A nanobody against a DUF2158 domain protein

The binder covers a surface made mostly of beta strands on a DUF2158 domain-containing protein from Enterobacterales. Exposed phenylalanine and leucine side chains lie there among lysines, arginines and other polar groups. Every structure and binding outcome described here comes from calculation, not experiment.

Target sequence: MSKSKNPRTPNYKLGDRVYLNSGGPEMTISDIELQIRTDEFTGTYRCQWFGGKKLERGTFPEESLTQTNPKS

Starting nanobody: EVQLVESGGGLVQPGGSLRLSCAASGRTSIIEAAGWFRQAPGKGRELVASILIKTGPTYYPDSVEGRFTISRDNAKRMVYLQMNSLRAEDTAVYYCAAVTEYSEDGEYDYWGQGTQVTVSS

A model of the two together, with the target as the first chain:
Amino acid sequence: MSKSKNPRTPNYKLGDRVYLNSGGPEMTISDIELQIRTDEFTGTYRCQWFGGKKLERGTFPEESLTQTNPKS
Amino acid sequence: EVQLVESGGGLVQPGGSLRLSCAASGRTSIIEAAGWFRQAPGKGRELVASILIKTGPTYYPDSVEGRFTISRDNAKRMVYLQMNSLRAEDTAVYYCAAVTEYSEDGEYDYWGQGTQVTVSS
């Protein structure tokens, strides 16, 4: 397996609170996705949030996320 | 499979405090979220607190915000509910519940048998 020349560093960490750029609820980073063989950041995060009495989940690219509520 | 057992319920005066405990056993590593629900006579179950087990963020409805605090101790496989400033309308059976990685649609699939909380003068 060849390594990336400039391995990507995640901008967020576990437990960080984020929003989609398009809006929506506040979400929590639950996993930072890494490639199995290289442990390099894939550029995506698994997120969780509560929608009423249910746990909601999603996987999003870093570019779709922001820490400032876009509707503020 | 996951088993949940609540304890700590009882009789308390208005304005008082009570701490509920929820002991988890079995395959607790698959739990993603825990919550406390309550059910008063003649009413449906109401979520009063939830927590993401791995990362710690919490959620509360307005009715208990500022009065109830959920917490967890992952090493002891415990989830707690600290209830302060209790009111008569907080009287209910309180249930601990869990969402696991295998729960469809983020539903709470595992439930304890409940512990009674009675707020009365």

Residues are numbered sequentially along each chain, without an antibody numbering scheme. At the start, the binder's CDR2 lies over target T28 and F50, its CDR1 reaches target R46 and R57, and its CDR3 runs alongside target K53 to R57. Each mutant is made from, and compared with, the best design so far, called the incumbent.

The first mutant carries I51V and L52Y in CDR2. Binder I51 only grazes target F50, while L52 rests against target T28, Q48 and F50. Predicted binding is weaker, and no reliable pose emerges. Tyrosine may be too bulky for the leucine's place, though the valine could also contribute.

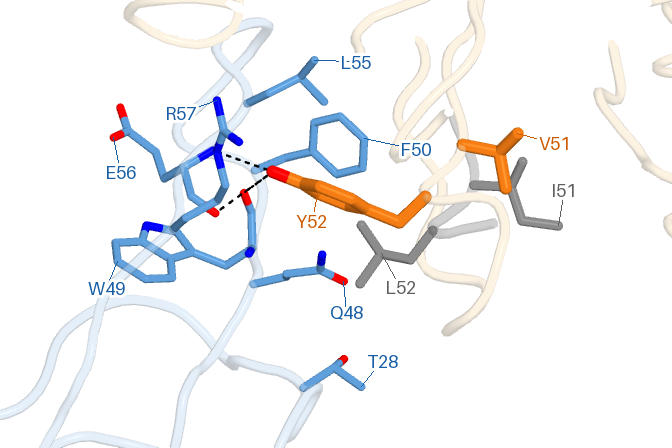
L52Y and I51V near target T28, Q48 and F50, with old side chains gray, new ones orange and target residues blue. Here and below, any dashes link polar atoms that lie close in one sampled model; only those that persist from model to model count as bonds in the text.

S50R and L52I alter two CDR2 residues that both touch target F50. Predicted affinity decreases sharply, leaving the placement of the binder uncertain. A long, charged arginine plausibly fits poorly where a small serine meets an aromatic ring, especially with target lysines nearby.

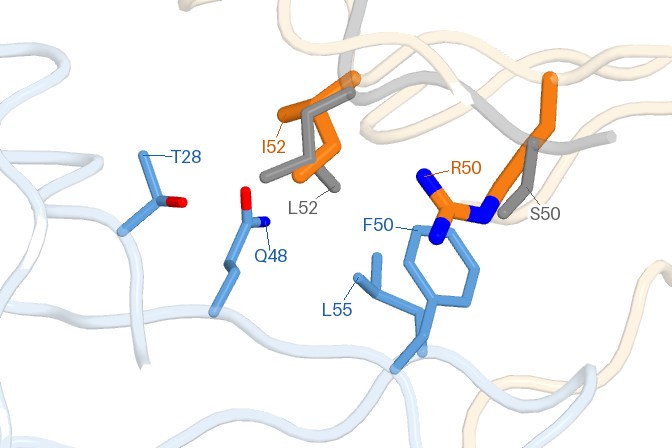
L52I and S50R with target T28, Q48, F50 and L55.

S50G removes the serine side chain lying against target F50, and G106R replaces a CDR3 glycine whose backbone hydrogen-bonds to that of target L55. This mutant has weaker predicted binding and no dependable pose. Arginine could disturb the close backbone approach and brings positive charge to an already basic strand.

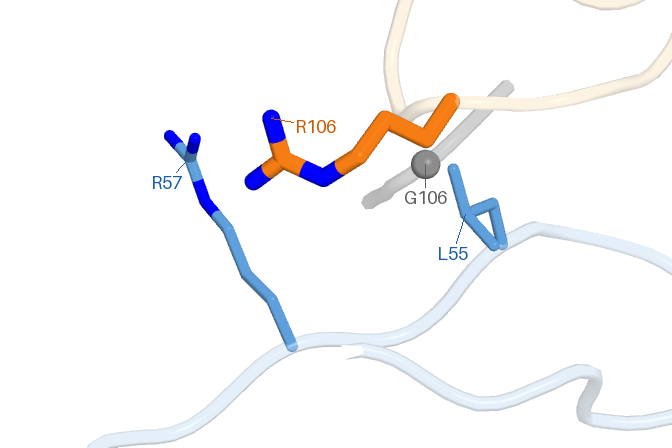
G106R beside target L55 and R57.

L52A shortens the leucine that meets target T28, Q48 and F50. It comes with K54S, at a CDR2 lysine that forms a salt bridge with target D31 and a hydrogen bond to the backbone of target S30. Predicted affinity decreases. The complex cannot be modelled with confidence, but lost nonpolar surface and a lost charge pair are both plausible causes.

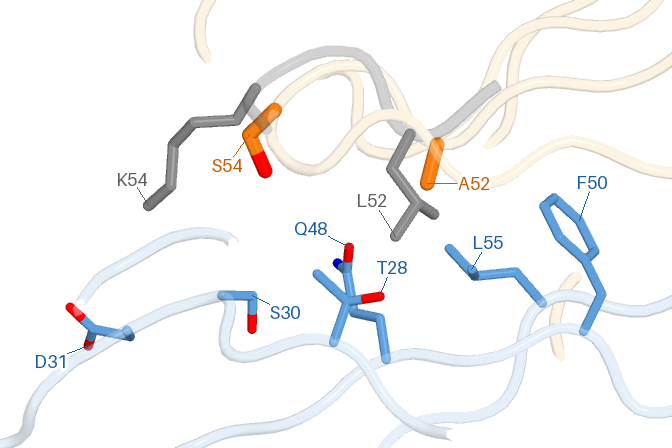
L52A and K54S with target T28, S30, D31 and F50.

Another mutant combines S50G and L52I, again changing the serine and leucine that share target F50. Predicted binding is stronger, and this becomes the incumbent. G50 scarcely reaches the ring, while I52 leaves target T28 and lies against Q48, W49, F50 and L55. Binder A33 shifts from target F50 to L55, binder T55 gains a hydrogen bond to target T28, and binder Y59 reaches target K53. Binder F37 loses target K53, and G106 loses its backbone bond. The branched isoleucine may fit this nonpolar patch better, although neither edit is tested alone. Since L52I also accompanied S50R, the arginine now looks responsible for that earlier loss.

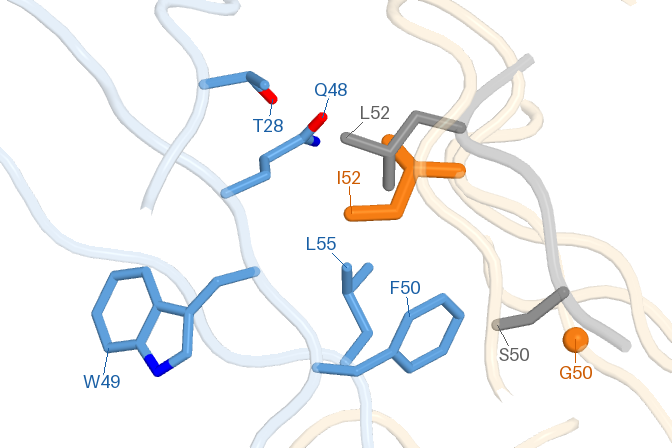
L52I and S50G with target T28, Q48, W49, F50 and L55.

G50F puts a ring on the glycine that just brushes target F50, while K54N replaces the lysine bound to target S30 and D31. The result is much weaker predicted binding, with no trustworthy pose. Binder position 50 probably has little room, and asparagine cannot form a salt bridge.

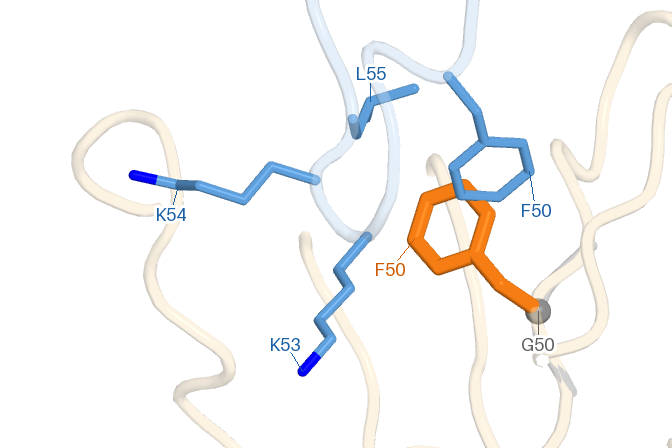
G50F laid onto the earlier design's pose, near target F50, K53, K54 and L55.

In CDR1, E32Y replaces a glutamate that pairs with target R46 and R57 and hydrogen-bonds to target Q48. Its companion, D105E, lengthens a CDR3 aspartate that has a backbone hydrogen bond with target K54. Predicted affinity decreases greatly, and the binding mode is unresolved. Leaving the arginines without their acidic partner is a likely cost, though D105E may add to it.

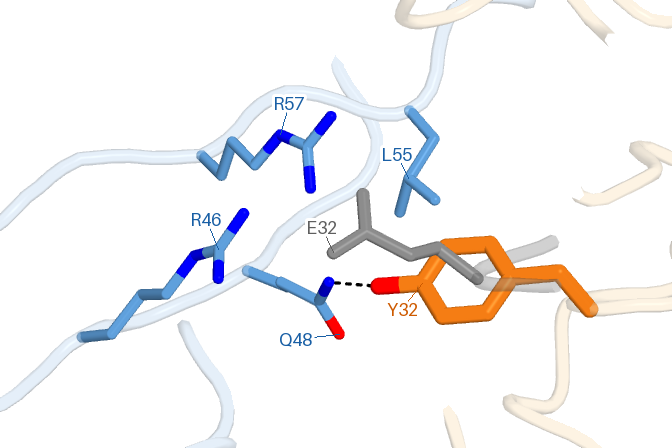
E32Y with target R46, Q48, L55 and R57.

A33V enlarges a CDR1 alanine touching target L55, and Y59G deletes a CDR2 ring that covers target F50, G52 and K53. Predicted binding is far weaker. No convincing pose is found, but glycine would presumably leave that surface uncovered, and valine might crowd its neighbours.

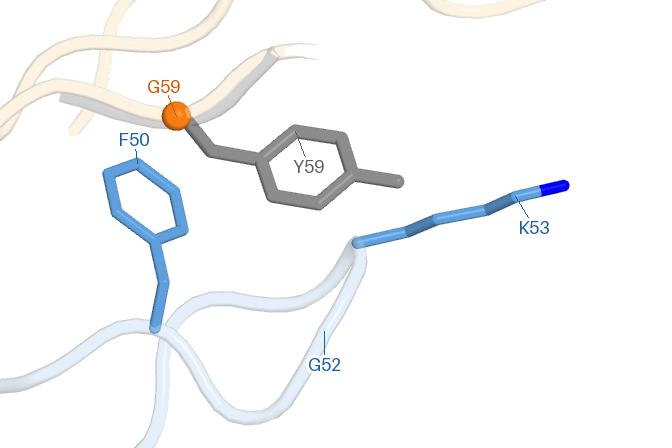
Y59G laid onto the earlier design's pose, with target F50, G52 and K53.

S103L and Y108K both fall in CDR3, where S103 has a backbone hydrogen bond with target R57 and Y108 lightly touches target F50 and K53. A large decrease in predicted affinity follows, without a settled pose. The new lysine may repel target K53, or the leucine may reshape the loop.

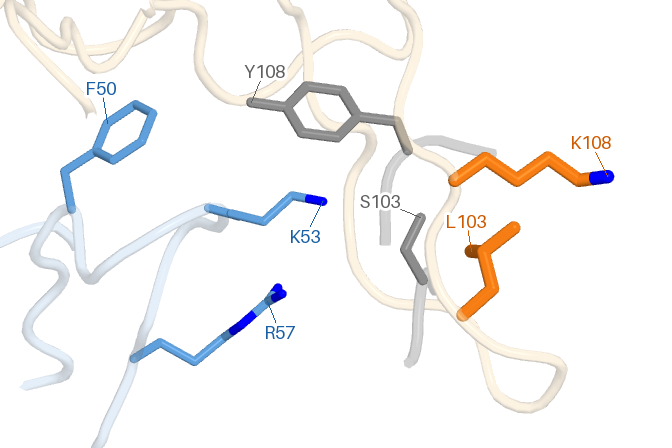
S103L and Y108K near target F50, K53 and R57.

G50S returns serine to the position skimming target F50, and T100S trims a CDR3 threonine that has a backbone hydrogen bond with target R57. Predicted affinity increases, and both edits enter the incumbent. Binder S50 and A33 again lie against target F50, and S100 keeps the hydrogen bond. Closer packing around the ring may explain the gain, while the contacts show no clear role for T100S.

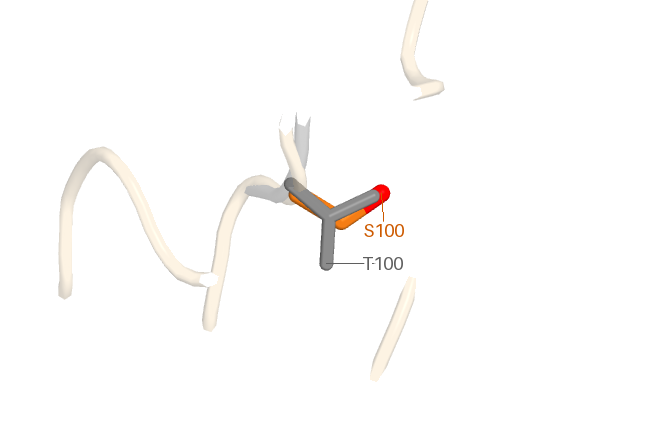
T100S, with no target residue close enough to be drawn.

E32A removes the carboxylate paired with target R46 and R57, and I52V shortens the isoleucine on target Q48, W49, F50 and L55. Predicted binding is much weaker, and the pose becomes unreliable. Alanine, like tyrosine before it, offers the arginines no charge, and valine may underfill the nonpolar patch.

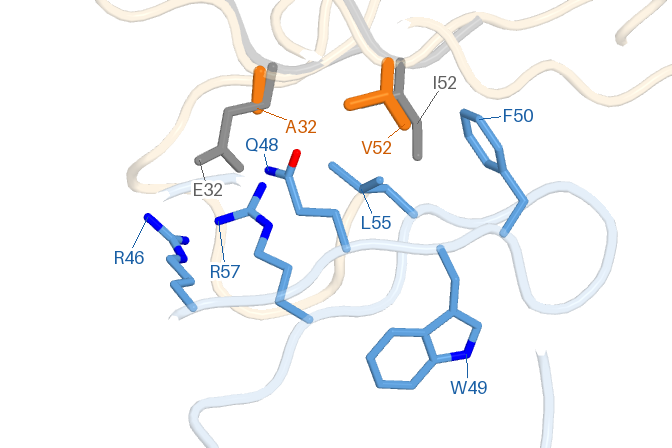
I52V and E32A with target R46, Q48, W49, F50, L55 and R57.

G106Q and Y108R change CDR3 residues that are only in glancing contact, the glycine with target K54, L55 and R57 and the tyrosine with target K53. Predicted affinity decreases steeply, with no credible pose. The loop may need glycine's flexibility, or a positive charge at binder position 108 may be unwelcome near the target's lysines.

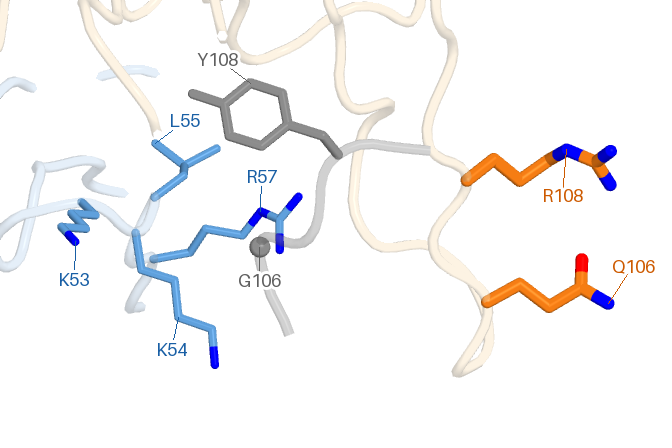
G106Q and Y108R laid onto the earlier design's pose, with target K53, K54, L55 and R57.

K54H changes the binder lysine that engages target S30 and D31, and D105E changes the aspartate with a backbone hydrogen bond to target K54. Here predicted binding is far weaker. H54 makes no consistent contact, E105 only grazes target K54 and L55, and binder Y59 loses target K53. Histidine, shorter and mostly neutral, seems unable to replace lysine, but the hydrogen bond lost at binder position 105 may matter too.

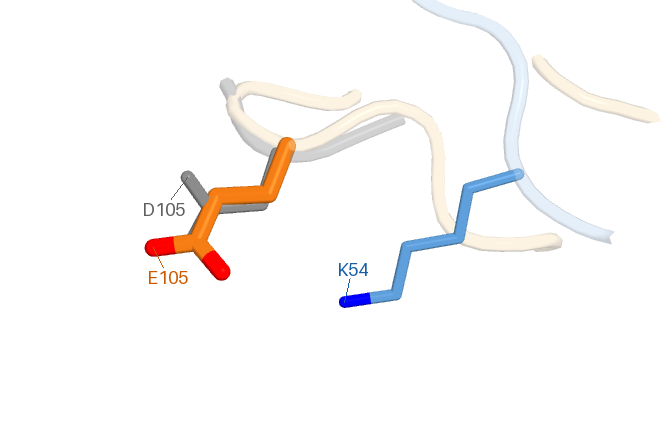
D105E beside target K54.

P57L replaces a CDR2 proline resting on target T28, and V99I enlarges a CDR3 valine resting on target L55. Predicted binding is stronger, making this the incumbent. L57 keeps target T28 and extends to W49, while I99 stays on target L55. Binder E32 now also touches target L55 and G106 regains its backbone bond to it, although Y59 loses target K53. The larger aliphatic side chains probably bury more surface, but their separate contributions are unknown.

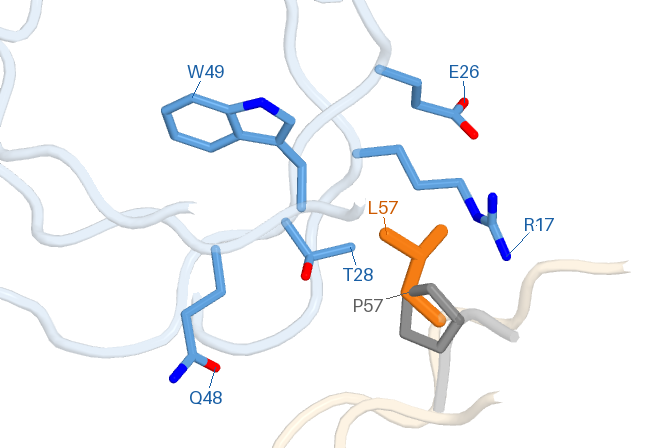
P57L with target R17, E26, T28, Q48 and W49.

E32Y, at the glutamate that bridges target R46 and R57 and touches L55, is now paired with E101W, at a CDR3 glutamate on the fringe of target R57. Predicted affinity decreases greatly, and no firm pose results. Both edits trade negative charge for bulk near the arginines, which probably suits this basic patch poorly.

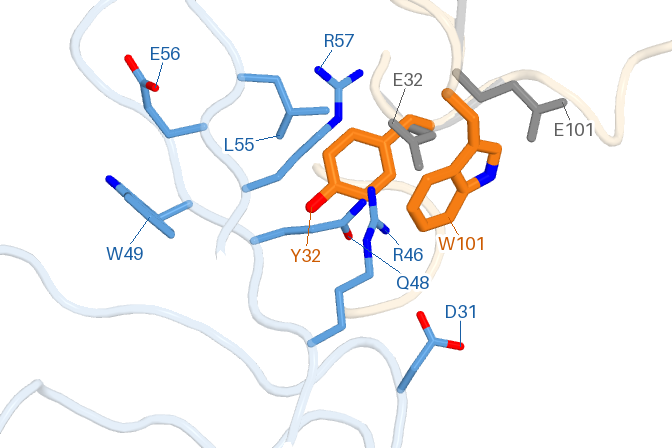
E32Y and E101W laid onto the earlier design's pose, near target R46, Q48, L55 and R57.

A33V enlarges the alanine on target F50 and L55, while I99T makes the isoleucine on target L55 smaller and polar. Much weaker binding is predicted. V33 keeps both partners, but T99 has no lasting contact. Binder L57 gains target F50 and binder Y59 regains target K53, yet E32 loses its salt bridge to target R46, I52 loses target W49, and S100 loses its bond to target R57. Threonine may cover the leucine poorly, or valine may push the binder out of register.

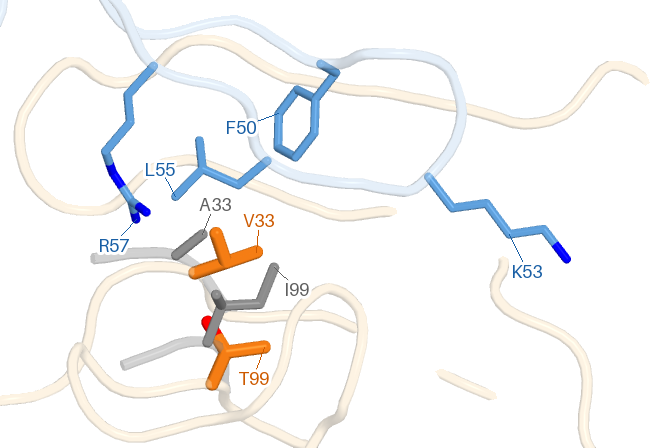
A33V and I99T with target F50, K53, L55 and R57.

The best design overall carries L52I, P57L, V99I and T100S. Its predicted binding is far stronger than that of the starting nanobody, and its interface is modelled with confidence.

Final sequence: EVQLVESGGGLVQPGGSLRLSCAASGRTSIIEAAGWFRQAPGKGRELVASIIIKTGLTYYPDSVEGRFTISRDNAKRMVYLQMNSLRAEDTAVYYCAAISEYSEDGEYDYWGQGTQVTVSS

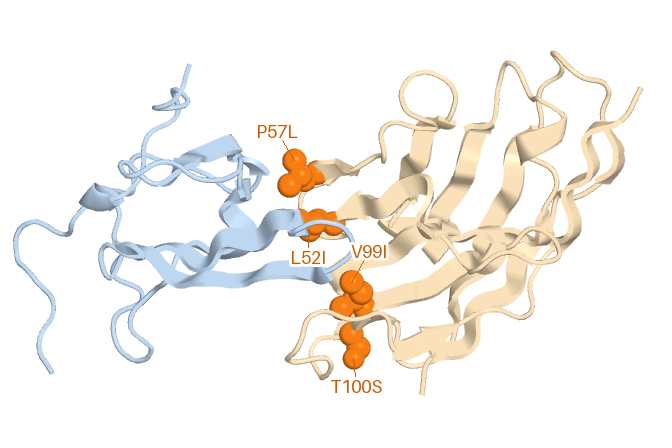
The whole final complex, with the target pale blue, the binder pale orange and side chains that differ from the start as orange spheres.

Because the edits come in pairs, the preferences at single positions are inferences. The predictions favor close nonpolar packing around target W49, F50 and L55, supplied by isoleucine at binder positions 52 and 99, leucine at 57 and tyrosine at 59. Small residues suit the spaces between, with alanine at binder position 33 and serine or glycine at 50.

Around this core, the predictions favor complementary charges: binder E32 for target R46 and R57, binder K54 for target D31, and binder E107, never varied, for target K54. They also favor keeping the CDR3 backbone hydrogen bonds to target L55 and R57, with serines at binder positions 100 and 103 and glycine at 106. The changes to avoid are bulk at binder position 50, a ring or a shorter side chain at 52, loss of the charge at 32 or 54, and new positive charge facing the target's lysine-rich stretch.